The target is a bacterial DUF6876 domain-containing protein, possibly a single domain of it. Its binding site combines a loop rich in aromatic and basic residues with neighboring helices and strands.

Target sequence: MTPEAKAAYIQGELRNYCGTETWFRHQLFRKYLYTEGVQFLAEEAGAYWLLEKILSNQILPELKDEGFQLWKLTVDEDKKATLTCDNGNGEVIYTETIDYTDFPLQKITFYFTDGVLLLPSEY

Starting minibinder, 92 residues: GKEEEEELRNFLKEVDPSSGENFDYLKKNGFVRVLFRMLRTYLELKAKGVKDKAEVYKEIMLNGLKAMSPSDYPKEKVSEEEKEEIKKRVRQ

Here is the predicted structure of the unmutated complex.
């Protein structure tokens, strides 16, 4: 499967998750959960590391008391990525640059609220 | 040793109160490689004099995750009761 075909497959499948199915407890950050759509993304994109980054940062003062978080990963042509969190009101409260990733999509968005990591389509 | 393990547990709990229960879960369920990796990371950062507790916590957890096998990922399903309770809180 070409990289372009894999990205299209993942993007197409992500649209089908509506949050009505199985949710999972994270294996190490056990107070946090993620949805079946997030699990699909993590498996197919090899992106459990991205879940790890989002969840490991929840102990930071700027994040731990934020009731709604919009997480976005963007990947440029040089395989460098930017991971951001905003509070749902347009205010960016966390930014991290990633020197290299083989993440197959140019961008992905997660919501994190009430300890649950989910896709926008599952909200 | 056991003294260092308890020190690690207390550190994790200090940064994130739920981490004490999480540590006990890992011990009870035989995640020996994960616990070893977490302990080693903690001791190395302590020896280097890293003061930022949030940074130390994050490194411990991320290095612990590196020791987990792919077969450990997403094995624990959430009950319908817990899921419904959370949905009530997310409403609106």
């Amino acid at each position: 499967m070409t990289p372009e075909a894999k990205a299209a497959y993942i993007q197409g499948e992500l649209r089908n998750y509506c949050g009505t199915e199985t949710w999972f407890r994270h294996q190490l950050f056990r107070k946090y959960l993620y949805t079946e759509g997030v699990q699909f993304l993590a498996e197919e994109a090899g992106a459990y590391w991205l879940l790890e980054k989002i969840l490991s940062n929840q102990i930071l003062p700027e994040l731990k008391d934020e009731g709604f978080q919009l997480w976005k990963l963007t990947v440029d042509e040089d395989k460098k990525a930017t991971l951001t969190c905003d509070n749902g009101n347009g205010e960016v409260i966390y930014t991290e640059t990633i020197d290299y990733t083989d993440f197959p999509l140019q961008k992905i968005t997660f919501y994190f609220t009430d300890g649950v990591l989910l896709l926008p389509s599952e909200y | 040793g056991k003294e260092e393990e308890e020190e690690l547990r207390n550190f994790l709990k200090e940064v994130d109160p739920s981490s004490g229960e999480n540590f006990d879960y890992l011990k009870k369920n035989g995640f020996v490689r994960v616990l070893f990796r977490m302990l080693r990371t903690y001791l190395e950062l302590k020896a280097k004099g890293v003061k930022d507790k949030a940074e130390v916590y994050k490194e411990i957890m991320l290095n612990g995750l590196k020791a987990m096998s792919p077969s450990d990922y997403p094995k624990e399903k959430v009950s319908e009761e817990e899921k419904e309770e959370i949905k009530k809180r997310v409403r609106q």

The binder's helices 2 and 4 flank target Leu28 and Phe29, while a loop and helix 5 run along target Trp23 to Arg25. All structures and outcomes here are computed predictions, not laboratory measurements. Each trial modifies the reference, the best design so far.

Trial 1 makes the substitutions E82F and K83A, and predicted affinity falls sharply. In helix 5, binder Glu82 forms a salt bridge with target Arg25, while binder Lys83 hydrogen-bonds to the backbone of target Thr20 and Glu21. Neither replacement side chain can do the same, and the variant has no reliable pose.

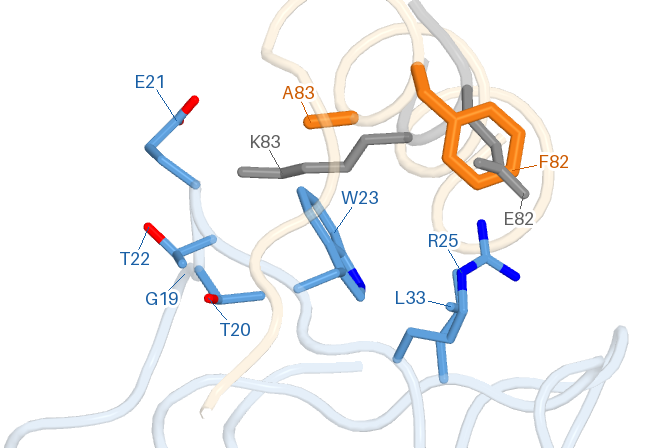
E82F and K83A near target Glu21, Trp23 and Arg25, with old side chains gray, new ones orange and target residues blue. The close-ups each come from a single predicted structure, whose polar contacts are dashed; the text follows the consensus of the predictions, so the two can differ.

Trial 2 pairs Y73I with E76A and is predicted to bind far more weakly. In the binder's loop, Tyr73 rests on target Gln27 and Tyr48, and Glu76 bridges target Arg25 and Arg30. Losing that carboxylate may be costly, but the new placement is too uncertain to show it.

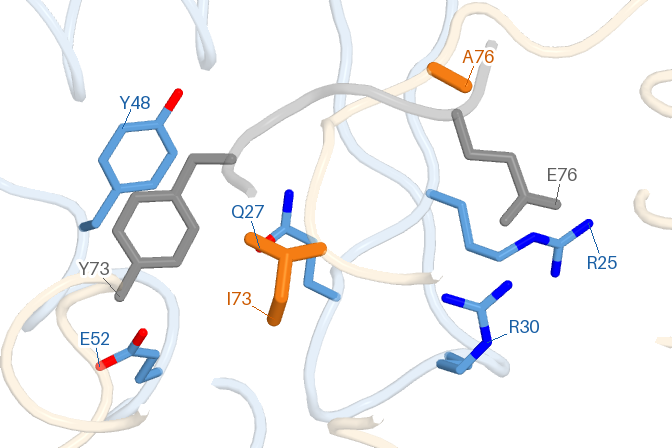
Y73I and E76A with target Arg25, Gln27, Arg30 and Tyr48.

In trial 3, E82P and K83E have a strongly negative predicted effect. The salt bridge to target Arg25 and the lysine's hydrogen-bond donor are again removed, and proline may also distort helix 5. No convincing complex emerges.

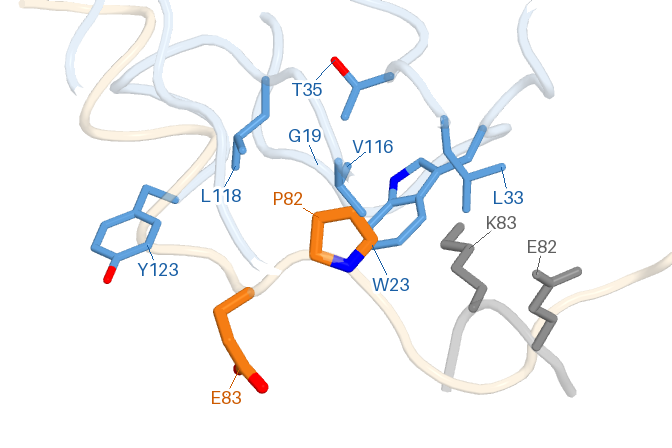
E82P and K83E laid onto the earlier pose, near target Trp23 and Leu33.

With Y25Q, M68Y and R89N in trial 4, predicted affinity decreases greatly. In the reference, binder Tyr25 lies against target Arg30, binder Met68 meets target Gln27, and binder Arg89 grazes target Asp114. Without a dependable new pose, the cause stays unclear.

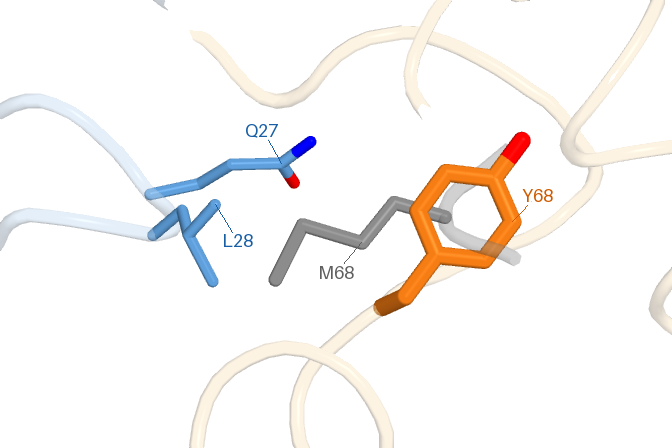
M68Y beside target Gln27 and Leu28.

Trial 5 introduces L62D and V78T, and predicted affinity falls. In helix 4, binder Asp62 puts a negative charge close to target Glu52, where leucine had packed, suggesting repulsion. In the loop, binder Thr78 keeps valine's backbone bond to target Trp23 but loses contact with target Phe24 and Arg25. Either could contribute.

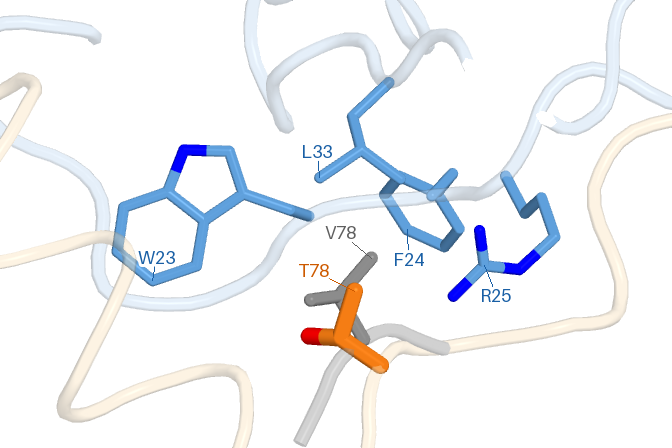
V78T among target Trp23, Phe24, Arg25 and Leu33.

Trial 6 combines D16T, L26Y and L62K, leaving predicted affinity about level. Binder Thr16 gives up the salt bridge to target Lys31, and binder Lys62 only brushes target Glu52. Binder Tyr26 adds hydrogen bonds to the backbone of target Gln27 and Leu28, perhaps offsetting those losses. The reference stays.

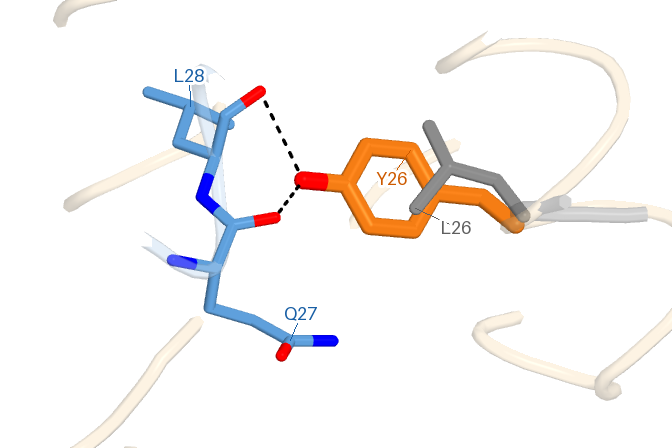
L26Y against target Gln27 and Leu28.

For D72E, E82A and K83R in trial 7, the predicted effect is strongly negative. Binder Asp72 has little contact to lose, and arginine preserves the charge at 83. Suspicion therefore falls on losing binder Glu82's bridge to target Arg25, although no trustworthy pose is available to check.

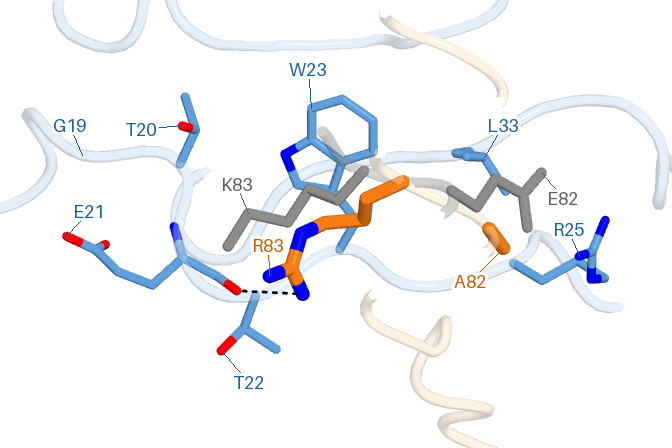
E82A and K83R near target Glu21, Trp23 and Arg25.

Trial 8, with S18I and Y25L in helix 2, is predicted to bind more weakly. Binder Ile18 meets target Lys31 more fully than serine does, and binder Leu25 still touches target Arg30. Binder Asp16 loses contact with target Ile59, but the contacts offer no clear explanation.

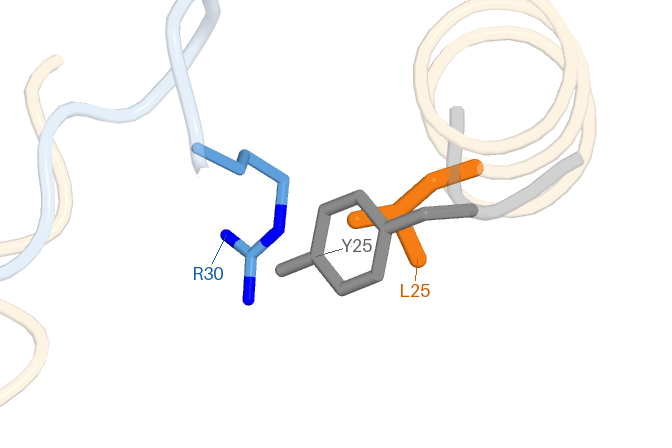
Y25L next to target Arg30.

Trial 9 makes L65A and K83F, and predicted affinity rises sharply. Binder Phe83 trades lysine's hydrogen bonds for packing along target Thr20 to Trp23, a stretch that may suit a broad aromatic face. In helix 4, binder Ala65 keeps only target Glu52, giving up leucine's contacts with target His26 to Phe29, while binder Tyr25 gains a hydrogen bond to target Gln27. The smaller residue may let the binder settle differently. Neither substitution can be credited alone, and both enter the new reference.

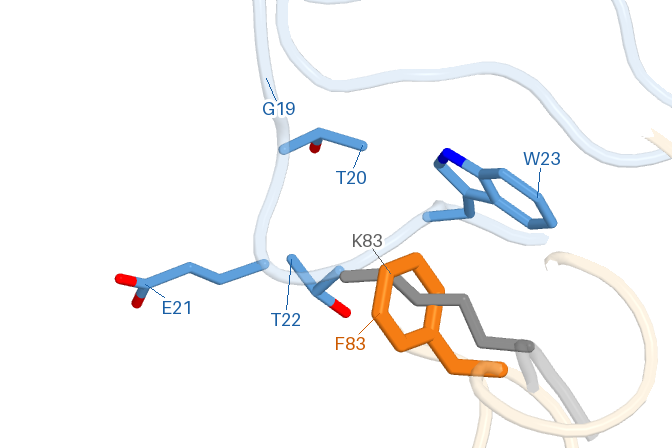
K83F along target Gly19 to Trp23.

In trial 10, V78Y and R89H lower predicted affinity greatly. Binder Val78 fits against target Trp23 and Leu33, whereas binder Arg89 is peripheral. Tyrosine may be too bulky for the valine's place, though the variant's pose is unresolved.

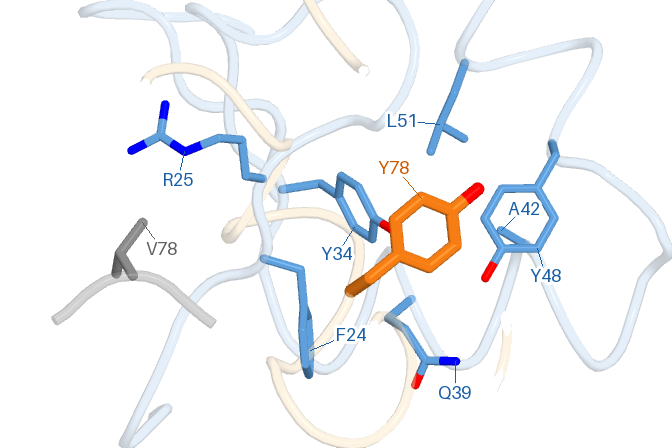
V78Y laid onto the earlier pose, near target Phe24, Arg25 and Tyr34.

Trial 11 brings L26S and A65W, and predicted affinity falls steeply. Serine removes binder Leu26's hydrophobic cover for target Leu28, and tryptophan may crowd the space beside target Eglu52's helix. No reliable pose distinguishes these possibilities.

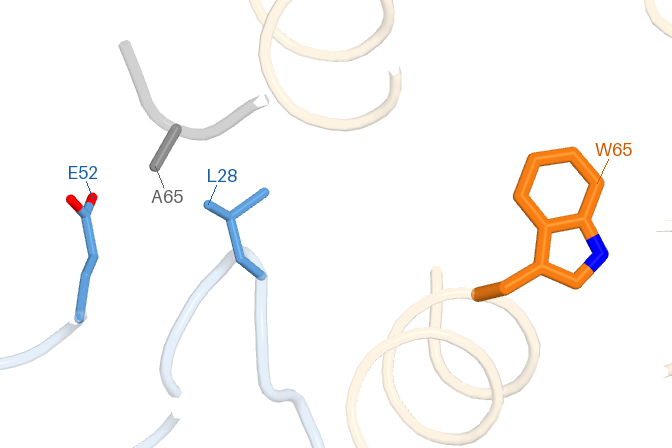
A65W laid onto the earlier pose, beside target Leu28 and Glu52.

With S18K, Y25M and P74I in trial 12, predicted affinity holds roughly steady. Binder Lys18 still contacts target Lys31, and binder Met25 keeps target Arg30 but loses target Gln27. Binder Ile74 reaches target Phe24 and Gln39, where proline had touched target Gln27. Gains and losses may balance, and none is carried forward.

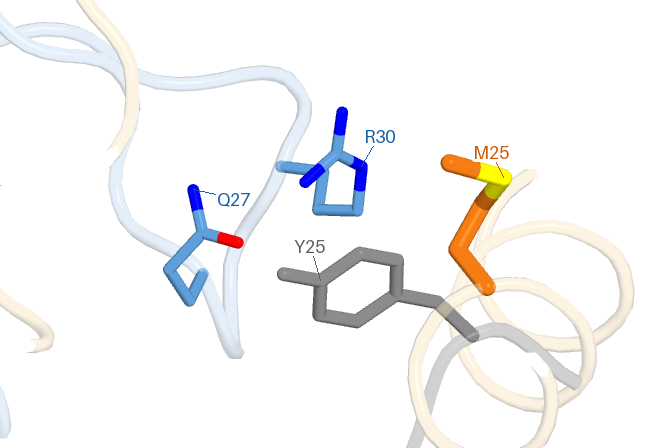
Y25M with target Gln27 and Arg30.

Trial 13 tests L62T and Y73I, with a neutral predicted effect. Binder Ile73 retains packing on target Gln27 and Tyr48 but lacks tyrosine's hydrogen bond to target Glu52, while binder Thr62 now supplies one. Tolerance of Y73I here points toward E76A in trial 2, though the backgrounds differ. The reference is unchanged.

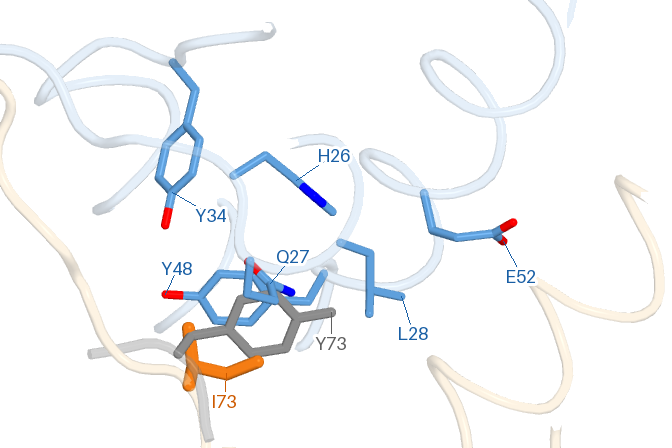
Y73I near target Gln27, Tyr48 and Glu52.

In trial 14, A54G, P74D and E76D decrease predicted affinity. Binder position 54 makes little contact either way, and binder Asp74 gains a salt bridge to target Arg30. However, the shorter binder Asp76 loses glutamate's salt bridges and its backbone bond to target Arg25, suggesting that charge alone is insufficient there.

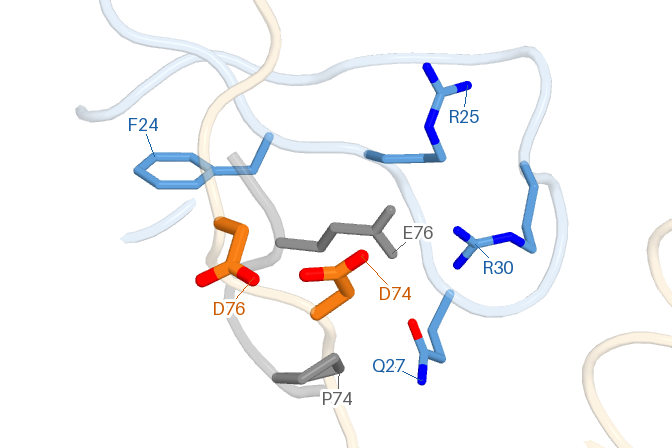
P74D and E76D with target Phe24, Arg25, Gln27 and Arg30.

Trial 15 introduces N22D, E55F and I86T and is predicted to bind more tightly. Binder residue 22 shifts its hydrogen bond from the backbone of target Leu28 to that of target Arg30, whose positive charge may favor aspartate. Binder Phe55 has no persistent target contact, and binder Thr86 stays on target Trp23. The gain comes despite binder Glu76 losing its salt bridge to target Arg25. No substitution is isolated, and all three join the reference.

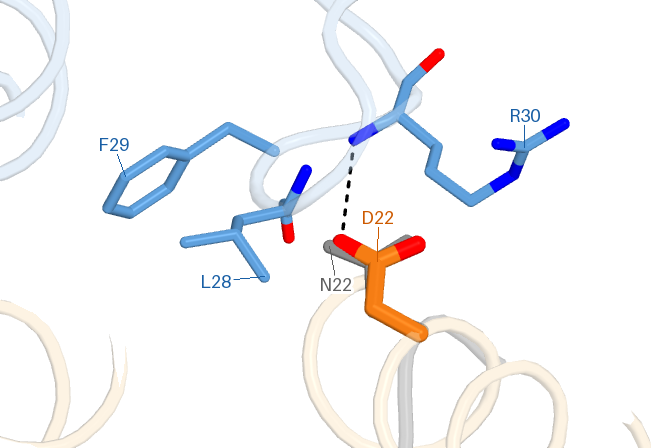
N22D beside target Leu28, Phe29 and Arg30.

Trial 16 pairs Y73L with E82L, and predicted affinity falls sharply. Binder Leu73 scarcely reaches target Gln27 and loses tyrosine's contacts with target Tyr48 and Glu52. Binder Leu82 cannot form a salt bridge with target Arg25, and the return of binder Glu76's bridge evidently does not compensate.

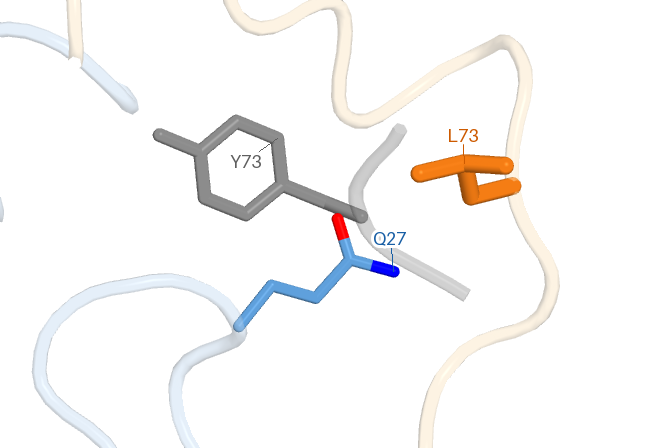
Y73L near target Gln27, with the old binder laid onto the new pose.

The best design comes from trial 15 and carries N22D, E55F, L65A, K83F and I86T. It has a confidently modelled interface and is predicted to bind far more tightly than the start.

Final sequence: GKEEEEELRNFLKEVDPSSGEDFDYLKKNGFVRVLFRMLRTYLELKAKGVKDKAFVYKEIMLNGAKAMSPSDYPKEKVSEEEFEETKKRVRQ

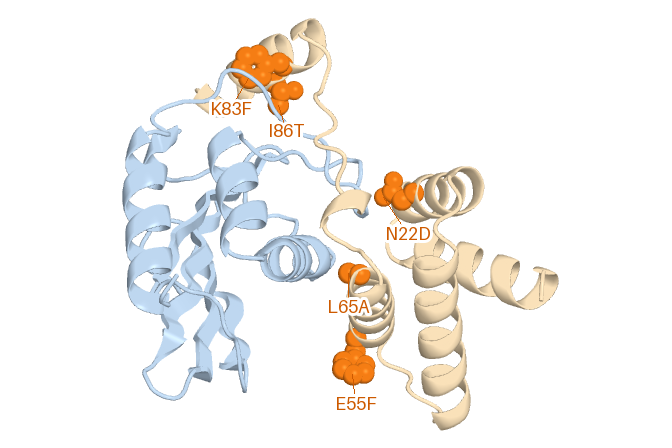
The final complex, with the target pale blue, the binder pale orange and side chains that differ from the start as orange spheres.

The predictions favor a binder that meets the target's arginines with carboxylates: Glu82 at target Arg25, and Glu76 and Asp22 at target Arg30. Every variant replacing binder Glu82 fares far worse, although each carries other substitutions too. Around target Trp23, they favor a compact valine at binder position 78, with its backbone hydrogen bond, and phenylalanine at 83 in combination with alanine at 65.

Near target Gln27 and Leu28, the best design keeps binder Tyr25, Leu26 and Tyr73, though some combinations tolerate methionine, tyrosine and isoleucine there, respectively. Binder position 62 likewise accepts leucine, lysine or threonine. With the caveat that substitutions always come in groups, the predictions argue against a negative charge at 62 facing target Glu52, large aromatics at 65 or 78, serine at 26, and shortening or removing the acidic side chain at 76.